User: The target is a YdaT family toxin from Serratia fonticola, and the binder is a nanobody.

Target: MEFKHEELCAELEGWAAKAGWKLVTEKITAQHVARGGVLLKSLGGVTNADEFDRTLGYNKLFIQRSFREDSAVYRNKAKLLADAVLSALPAESREKLINPKSVNYLAAMAIRDFSVAITAVLLGCGDAAQKLNRVTDAVHALIPITQQLIS

Starting design: QVQLQESGGGLVQPGGSLRLSCAASGDITDNVNFGWYRQAPGHQRELVAVKTGESYSGYTESVKGRFTISRDNARKMVYLQMNSLKPEDTAVYYCNAEVYSGSFWDARADDYWGQGTQVTVSS

A model of the two together, with the target as the first chain:
């Protein structure tokens, strides 16, 4: 499955917004170094807290510039980091990019949307109807997949 | 405050060689990445080579196998060895330094550029 650069950027930023850039940077760094990459500095074996913090800051900004700046320089750096980012992403985000119409991805979305909607109904939230509409959309996304399995 | 000065440009025949030098001075941290860029008339500035950290060297496809970037930290120099030069390599060549500083929450990167050196490859 092919995905666009912009889709990877969106998943990365969404992940960082939820989990924080510290965790995101650590996980991407680990994947990049494990793949033999040398663009990000290894965090393993760094025991000085100030050195660790500076190294993490370097890696964070390197990743951010690579995916945020719109130039050939940074697009190329993003390409070199892309496999590490993809491997570090949460499984749901990675599946969205690689296999967005898989049964597993669509089922996980439907289960999550159902849980959120039922909680909103039980708590009397003002947006409960909107959340229930998302469940309907998630079910409709699954129907074509079941037709493929049957046929 | 980082200053970059390119040298070594000039006129050369096709198939010839030049070595560009970039002298770096000022407040250079250990976290610096260097690059060479070029700009031909009527074109956008394009990447030629990068030296990211101590270990990684990357090249644009059109110069792979012909150009070599290197750095000498003791002398604060960055080099671009250009072999088998072609007329399409004619451009102003710029040295770039990407200087990283700060800690996790206040990290920043500053780009510094030299004034450029002209390379002309003509038959």
């Amino acid at each position: 499955m092919e995905f666009k650069h912009e889709e990877l950027c969106a998943e990365l930023e969404g992940w960082a917004a939820k989990a924080g850039w510290k965790l995101v940077t650590e996980k991407i760094t680990a994947q990049h170094v494990a793949r033999g990459g040398v663009l990000l500095k290894s965090l393993g074996g760094v025991t000085n807290a100030d050195e660790f913090d500076r190294t993490l800051g370097y890696n964070k900004l390197f990743i951010q510039r690579s995916f945020r700046e719109d130039s050939a320089v940074y697009r190329n750096k993003a390409k070199l980091l892309a496999d590490a980012v993809l491997s570090a992403l949460p499984a749901e985000s990675r599946e969205k990019l690689i296999n967005p119409k898989s049964v597993n991805y669509l089922a996980a979305m439907a289960i999550r949307d159902f849980s959120v909607a039922i909680t909103a109904v039980l708590l009397g939230c003002g947006d409960a109807a909107q959340k229930l509409n998302r469940v309907t959309d998630a079910v409709h996304a699954l129907i074509p997949i079941t037709q493929q399995l049957i046929s | 405050q980082v200053q970059l000065q390119e040298s070594g440009g000039g006129l050369v025949q096709p198939g010839g060689s030049l070595r560009l030098s970039c002298a770096a001075s000022g407040d250079i941290t250990d976290n610096v990445n260097f690059g060479w860029y070029r700009q031909a008339p009527g074109h956008q500035r394009e990447l030629v080579a990068v030296k990211t950290g101590e270990s990684y060297s990357g090249y644009t496809e059109s110069v792979k196998g012909r150009f070599t970037i290197s750095r000498d930290n003791a002398r604060k120099m960055v080099y671009l060895q250009m072999n088998s030069l072609k007329p399409e390599d004619t451009a102003v060549y710029y040295c770039n330094a990407e200087v990283y500083s700060g800690s996790f929450w206040d990290a920043r990167a500053d780009d510094y550029w030299g004034q450029g050196t002209q390379v002309t490859v003509s038959s």

How does the binder sit?

Advisor: Mostly through CDR3. Its Y100 rests against target Y58, L61 and F62, its F104 lies among target W21, K22, L56, G57 and K60, and its E98 pairs with target R65 and K77. CDR1 reaches target K41 and Y58, while CDR2 covers target V38 and L39. Numbering is sequential along each chain. All structures and outcomes here are computed predictions, untested by experiment.

User: What is the consequence of E98A for target engagement?

Advisor: Probably weaker engagement. The glutamate forms salt bridges with target R65 and K77 and a hydrogen bond to Y74. Alanine only grazes R65, which likely leaves this basic patch short of a charged partner.

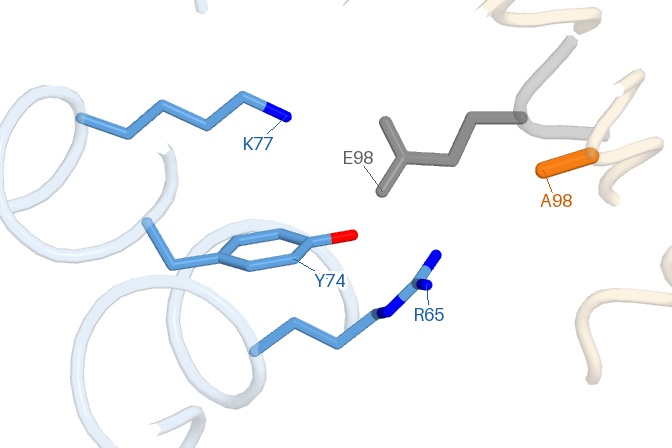
E98A beside target R65, Y74 and K77, with the old side chain gray, the new one orange and target residues blue. Dashes in these pictures mark polar contacts in a single prediction; the text follows the consensus of the predictions, so the two can differ.

User: Does Y100S make the binder bind better?

Advisor: No, it is predicted to bind far worse. The serine variant has no reliable placement, but a small polar group presumably cannot replace the ring covering target Y58, L61 and F62.

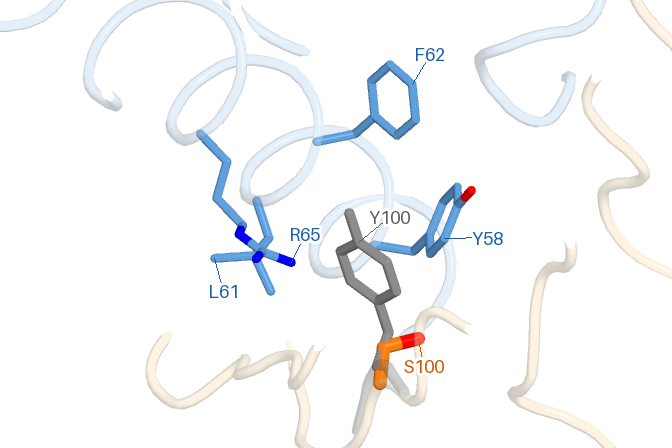
Y100S with target Y58, L61, F62 and R65.

User: How would you describe the impact of F104G?

Advisor: Negative, most likely. Phenylalanine fills the site around target W21 and L56 while its backbone hydrogen-bonds to target D53 and K60. Glycine removes the ring and may loosen the loop, though its position is uncertain.

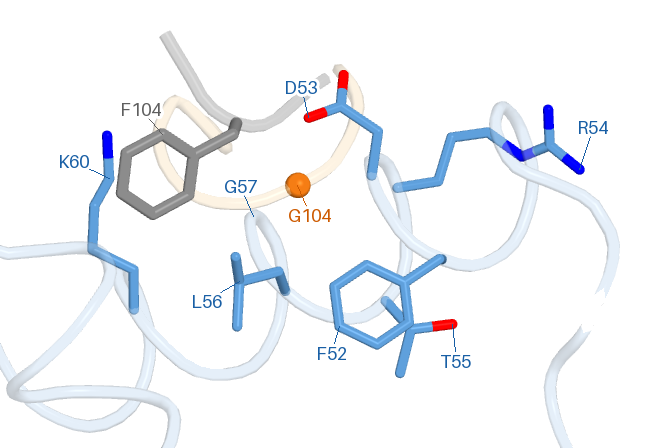
F104G laid onto the earlier pose, near target D53, L56, G57 and K60.

User: Is the variant with E98Y, G102Y and F104A better, worse or tied?

Advisor: Far worse, as modelled, with no dependable pose. It removes the charge facing target R65 and the ring beside target W21, and adds bulk near target R54. Their shares of the loss cannot be separated.

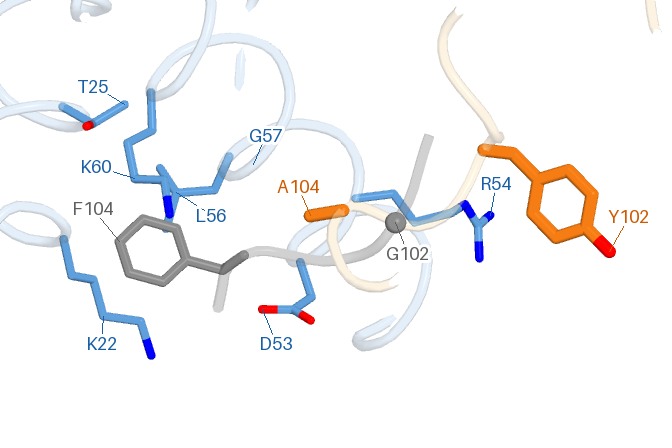
F104A and G102Y laid onto the earlier pose, near target K22, D53, R54 and K60.

User: What do N33D, S55L and R108K do to binding?

Advisor: Nothing notable; predicted binding holds steady. Binder D33 keeps the hydrogen bond to target Y58 and adds packing there, but L55 only skims target V38, and binder T52 loses target F62. Either side chain at 108 merely brushes target L61. The starting sequence remains the working design.

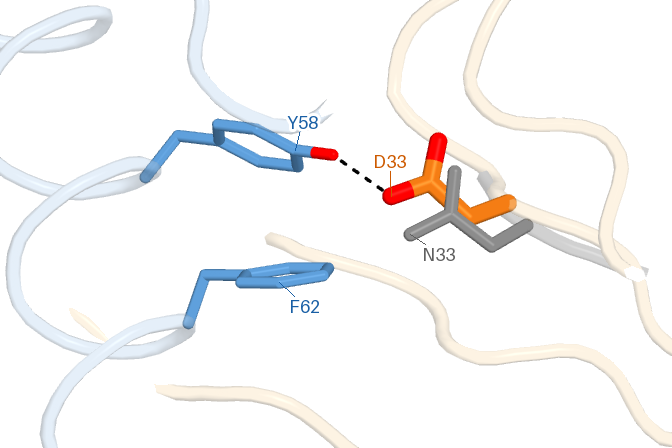
N33D with target Y58 and F62.

User: Is Y100V predicted to improve on the working design?

Advisor: No, a step backward, and its placement is unresolved. Since valine and serine both fall short, the surface around target Y58 and L61 seems to need tyrosine's reach and flat face, beyond simple hydrophobicity.

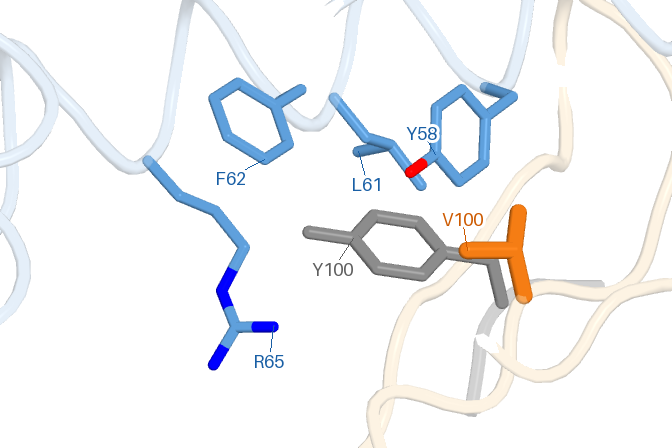
Y100V with target Y58, L61, F62 and R65.

User: Predict the consequence of G102D.

Advisor: Probably much weaker engagement. Glycine hardly meets target R54 and the variant cannot be placed confidently, so contacts do not explain this. The loop may need a backbone shape that glycine adopts most easily.

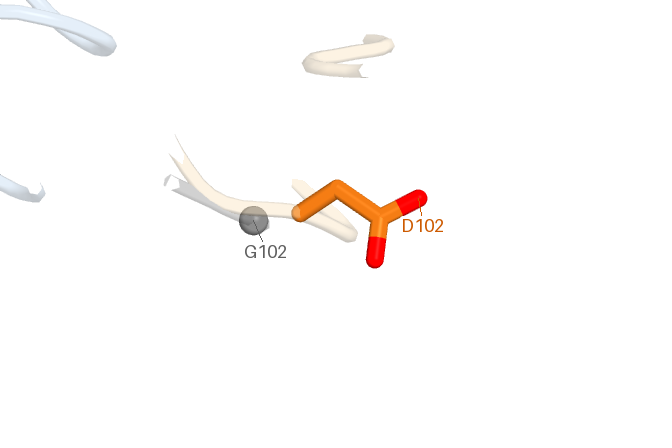
G102D, with no target residue close enough to draw.

User: Do N31G, Y56F and S103G make it bind better?

Advisor: Yes, predicted binding goes up, and this becomes the working design. The contacts do not show why. Binder G31 gives up target K41 and Y58, F56 keeps target V38 and L39 but loses L80, and G103 only brushes target D53, R54 and G57, where serine leaned on D53. Binder E98 also loses its salt bridge to target R65.

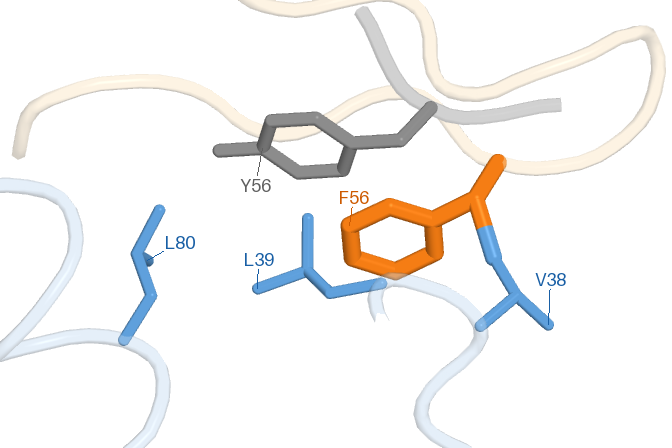
Y56F with target V38, L39 and L80.

User: What is the impact of S55L, F56Y and A109V?

Advisor: Negligible, most likely, so none is kept. Binder L55 gains target V38, Y56 trades that residue for target L80 and a hydrogen bond to N76, and V109 adds target L61 to its contact with R65. Extra contacts need not mean stronger predicted binding.

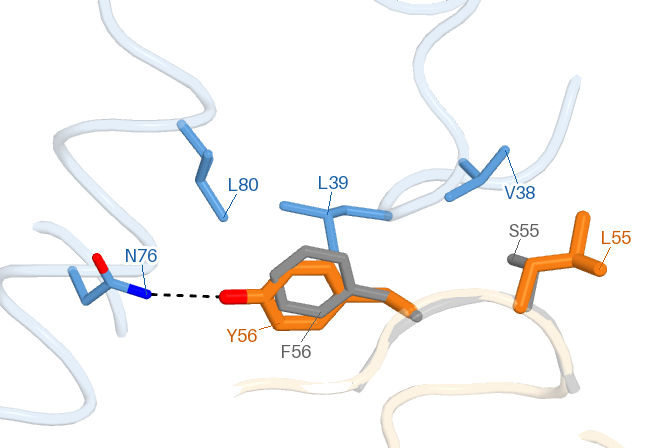
F56Y and S55L near target V38, L39, N76 and L80, with the old binder laid onto the new pose.

User: Tag the variant with D30N, V50K and G102S: better, worse or tie.

Advisor: Worse, by a large predicted margin, and without a trustworthy pose. The original residues make little target contact. Lysine may put a charge beside hydrophobic target L39, or losing binder G102 may again strain the loop; neither effect is isolated.

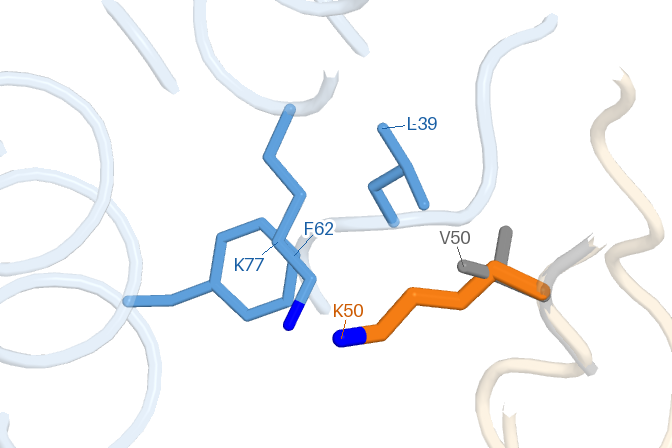
V50K laid onto the earlier pose, near target L39, F62 and K77.

User: What do G31N, N33D and F56Y do to binding?

Advisor: They strengthen predicted binding, and all are carried forward. Binder N31 regains its hydrogen bond to target K41 and joins D33 in packing against target Y58. Binder Y56 recovers target L80 and bonds backbone to backbone with target V38. The pose shifts, adding backbone hydrogen bonds from binder D30, G53 and E54 to target K41, Y58 and V38, respectively. The gain may come from this whole network.

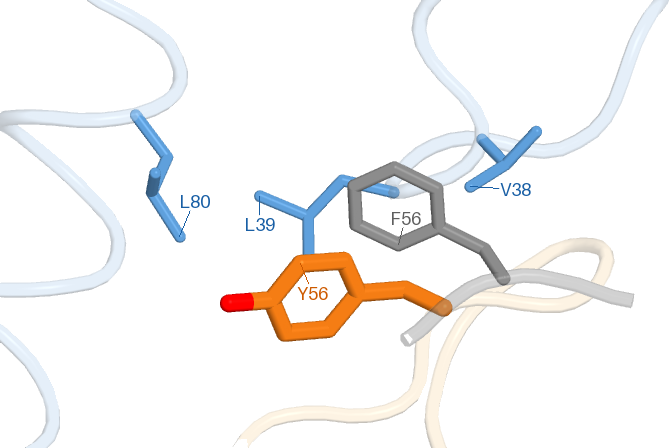
F56Y with target V38, L39 and L80.

User: Is A107V expected to improve on the working design?

Advisor: Yes, a predicted improvement, and it is kept. Alanine rests on target G57, while valine also reaches target L61. Glycine leaves an exposed patch on a helix, which the branched side chain plausibly covers more fully.

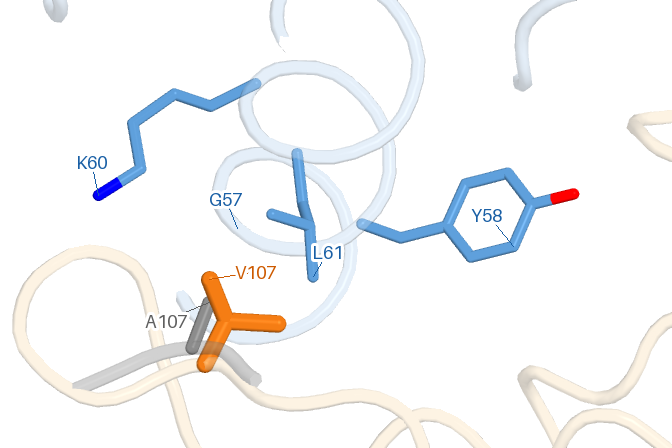
A107V with target G57, Y58, K60 and L61.

User: What follows for engagement from G53I, S55F and Y56E?

Advisor: Probably far weaker engagement. Binder I53 presses against target K41 and Y58 in place of glycine's backbone hydrogen bond to Y58. Binder F55 and E56 lose their backbone bonds to target V38, and E56 also loses target L39 and L80. Added bulk and a charge beside a hydrophobic patch could both disturb CDR2.

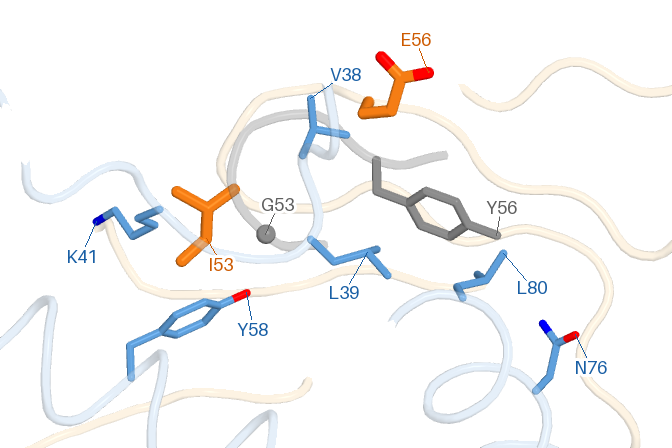
Y56E and G53I with target V38, L39, K41, Y58 and L80.

User: Do S55L, G58D and V107A make it bind better?

Advisor: No, it is expected to bind worse. Binder D58 gains a hydrogen bond to target N76, and A107 here still contacts target G57 and L61. However, L55 swaps a backbone bond with target V38 for packing, and binder D30 and T52 lose hydrogen bonds to target K41 and Y58. Those losses may outweigh the gains.

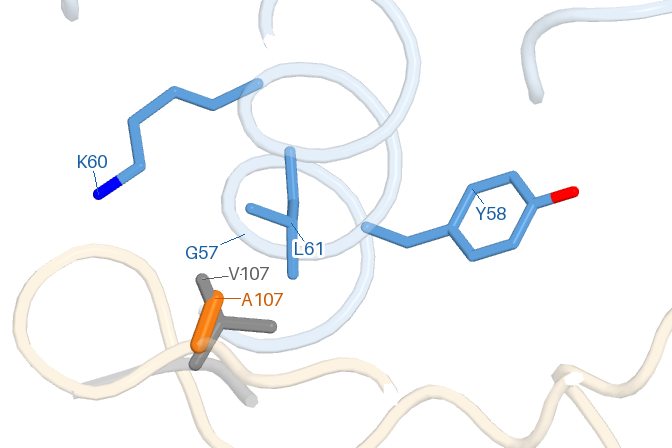
V107A with target G57, Y58, K60 and L61.

User: How would you describe the impact of F104H?

Advisor: Strongly negative, most likely. Histidine leaves the site around target W21 and L56 for target D50, D53 and R54. The pose shifts, and binder N31 and D33 lose their hydrogen bonds to target K41 and Y58. Taken with F104G, this suggests the site prefers a large nonpolar ring.

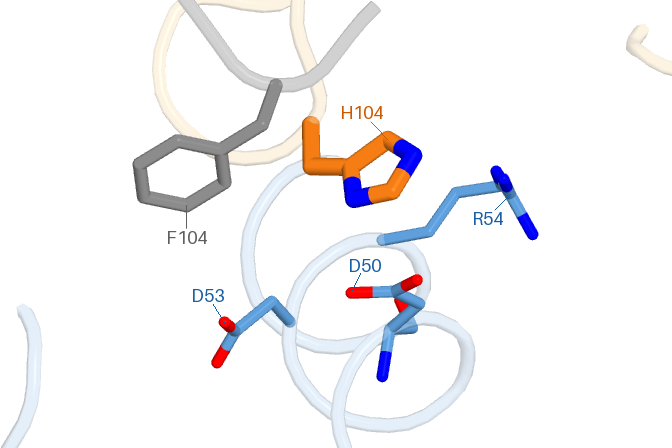
F104H near target D50, D53 and R54, with the old binder laid onto the new pose.

User: Is A109V better, worse or tied?

Advisor: Far worse in the prediction. Alanine only grazes target L61 and R65, whereas valine sits against both and Y58. Meanwhile, binder T52, E54 and Y56 lose hydrogen bonds to target Y58, S42 and V38. Valine was tolerated alongside S55L and F56Y in the earlier pose, so its bulk may pry CDR2 away only in this context.

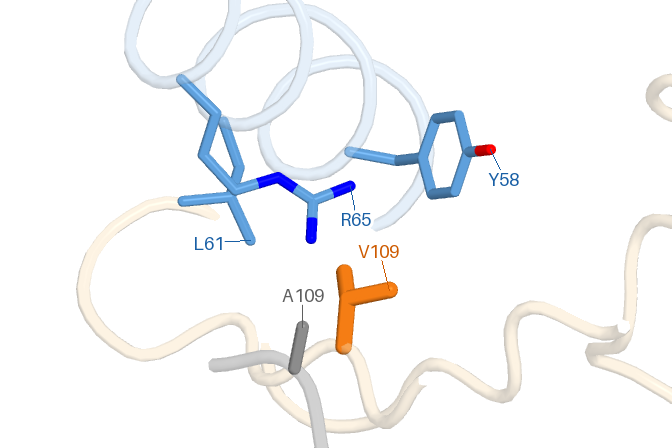
A109V with target Y58, L61 and R65.

User: Which design comes out best, and what does this target want?

Advisor: The best is the working design carrying N33D, S103G and A107V, predicted to be far better than the start, with a confidently modelled interface.

Final design: QVQLQESGGGLVQPGGSLRLSCAASGDITDNVDFGWYRQAPGHQRELVAVKTGESYSGYTESVKGRFTISRDNARKMVYLQMNSLKPEDTAVYYCNAEVYSGGFWDVRADDYWGQGTQVTVSS

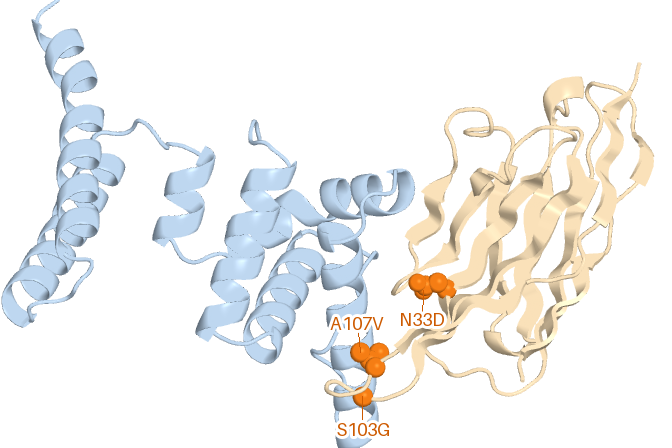
The final complex, with the target pale blue, the binder pale orange and side chains that differ from the start as orange spheres.

The predictions favor two aromatic anchors on the binder: Y100 against target Y58 and L61, and F104 beside target W21 and L56. They also favor acidic E98 opposite target R65, and a compact hydrophobic V107 over target G57 and L61.

Around that core, the favored design has binder N31 and D33 hydrogen-bonding to target K41 and Y58, the CDR2 backbone paired with target V38, and binder Y56 covering target L39 and L80, although this evidence comes from combined replacements. The predictions argue against shrinking the anchors, making position 104 polar, replacing binder G102, or adding bulk at 109 or within CDR2 when it costs hydrogen bonds.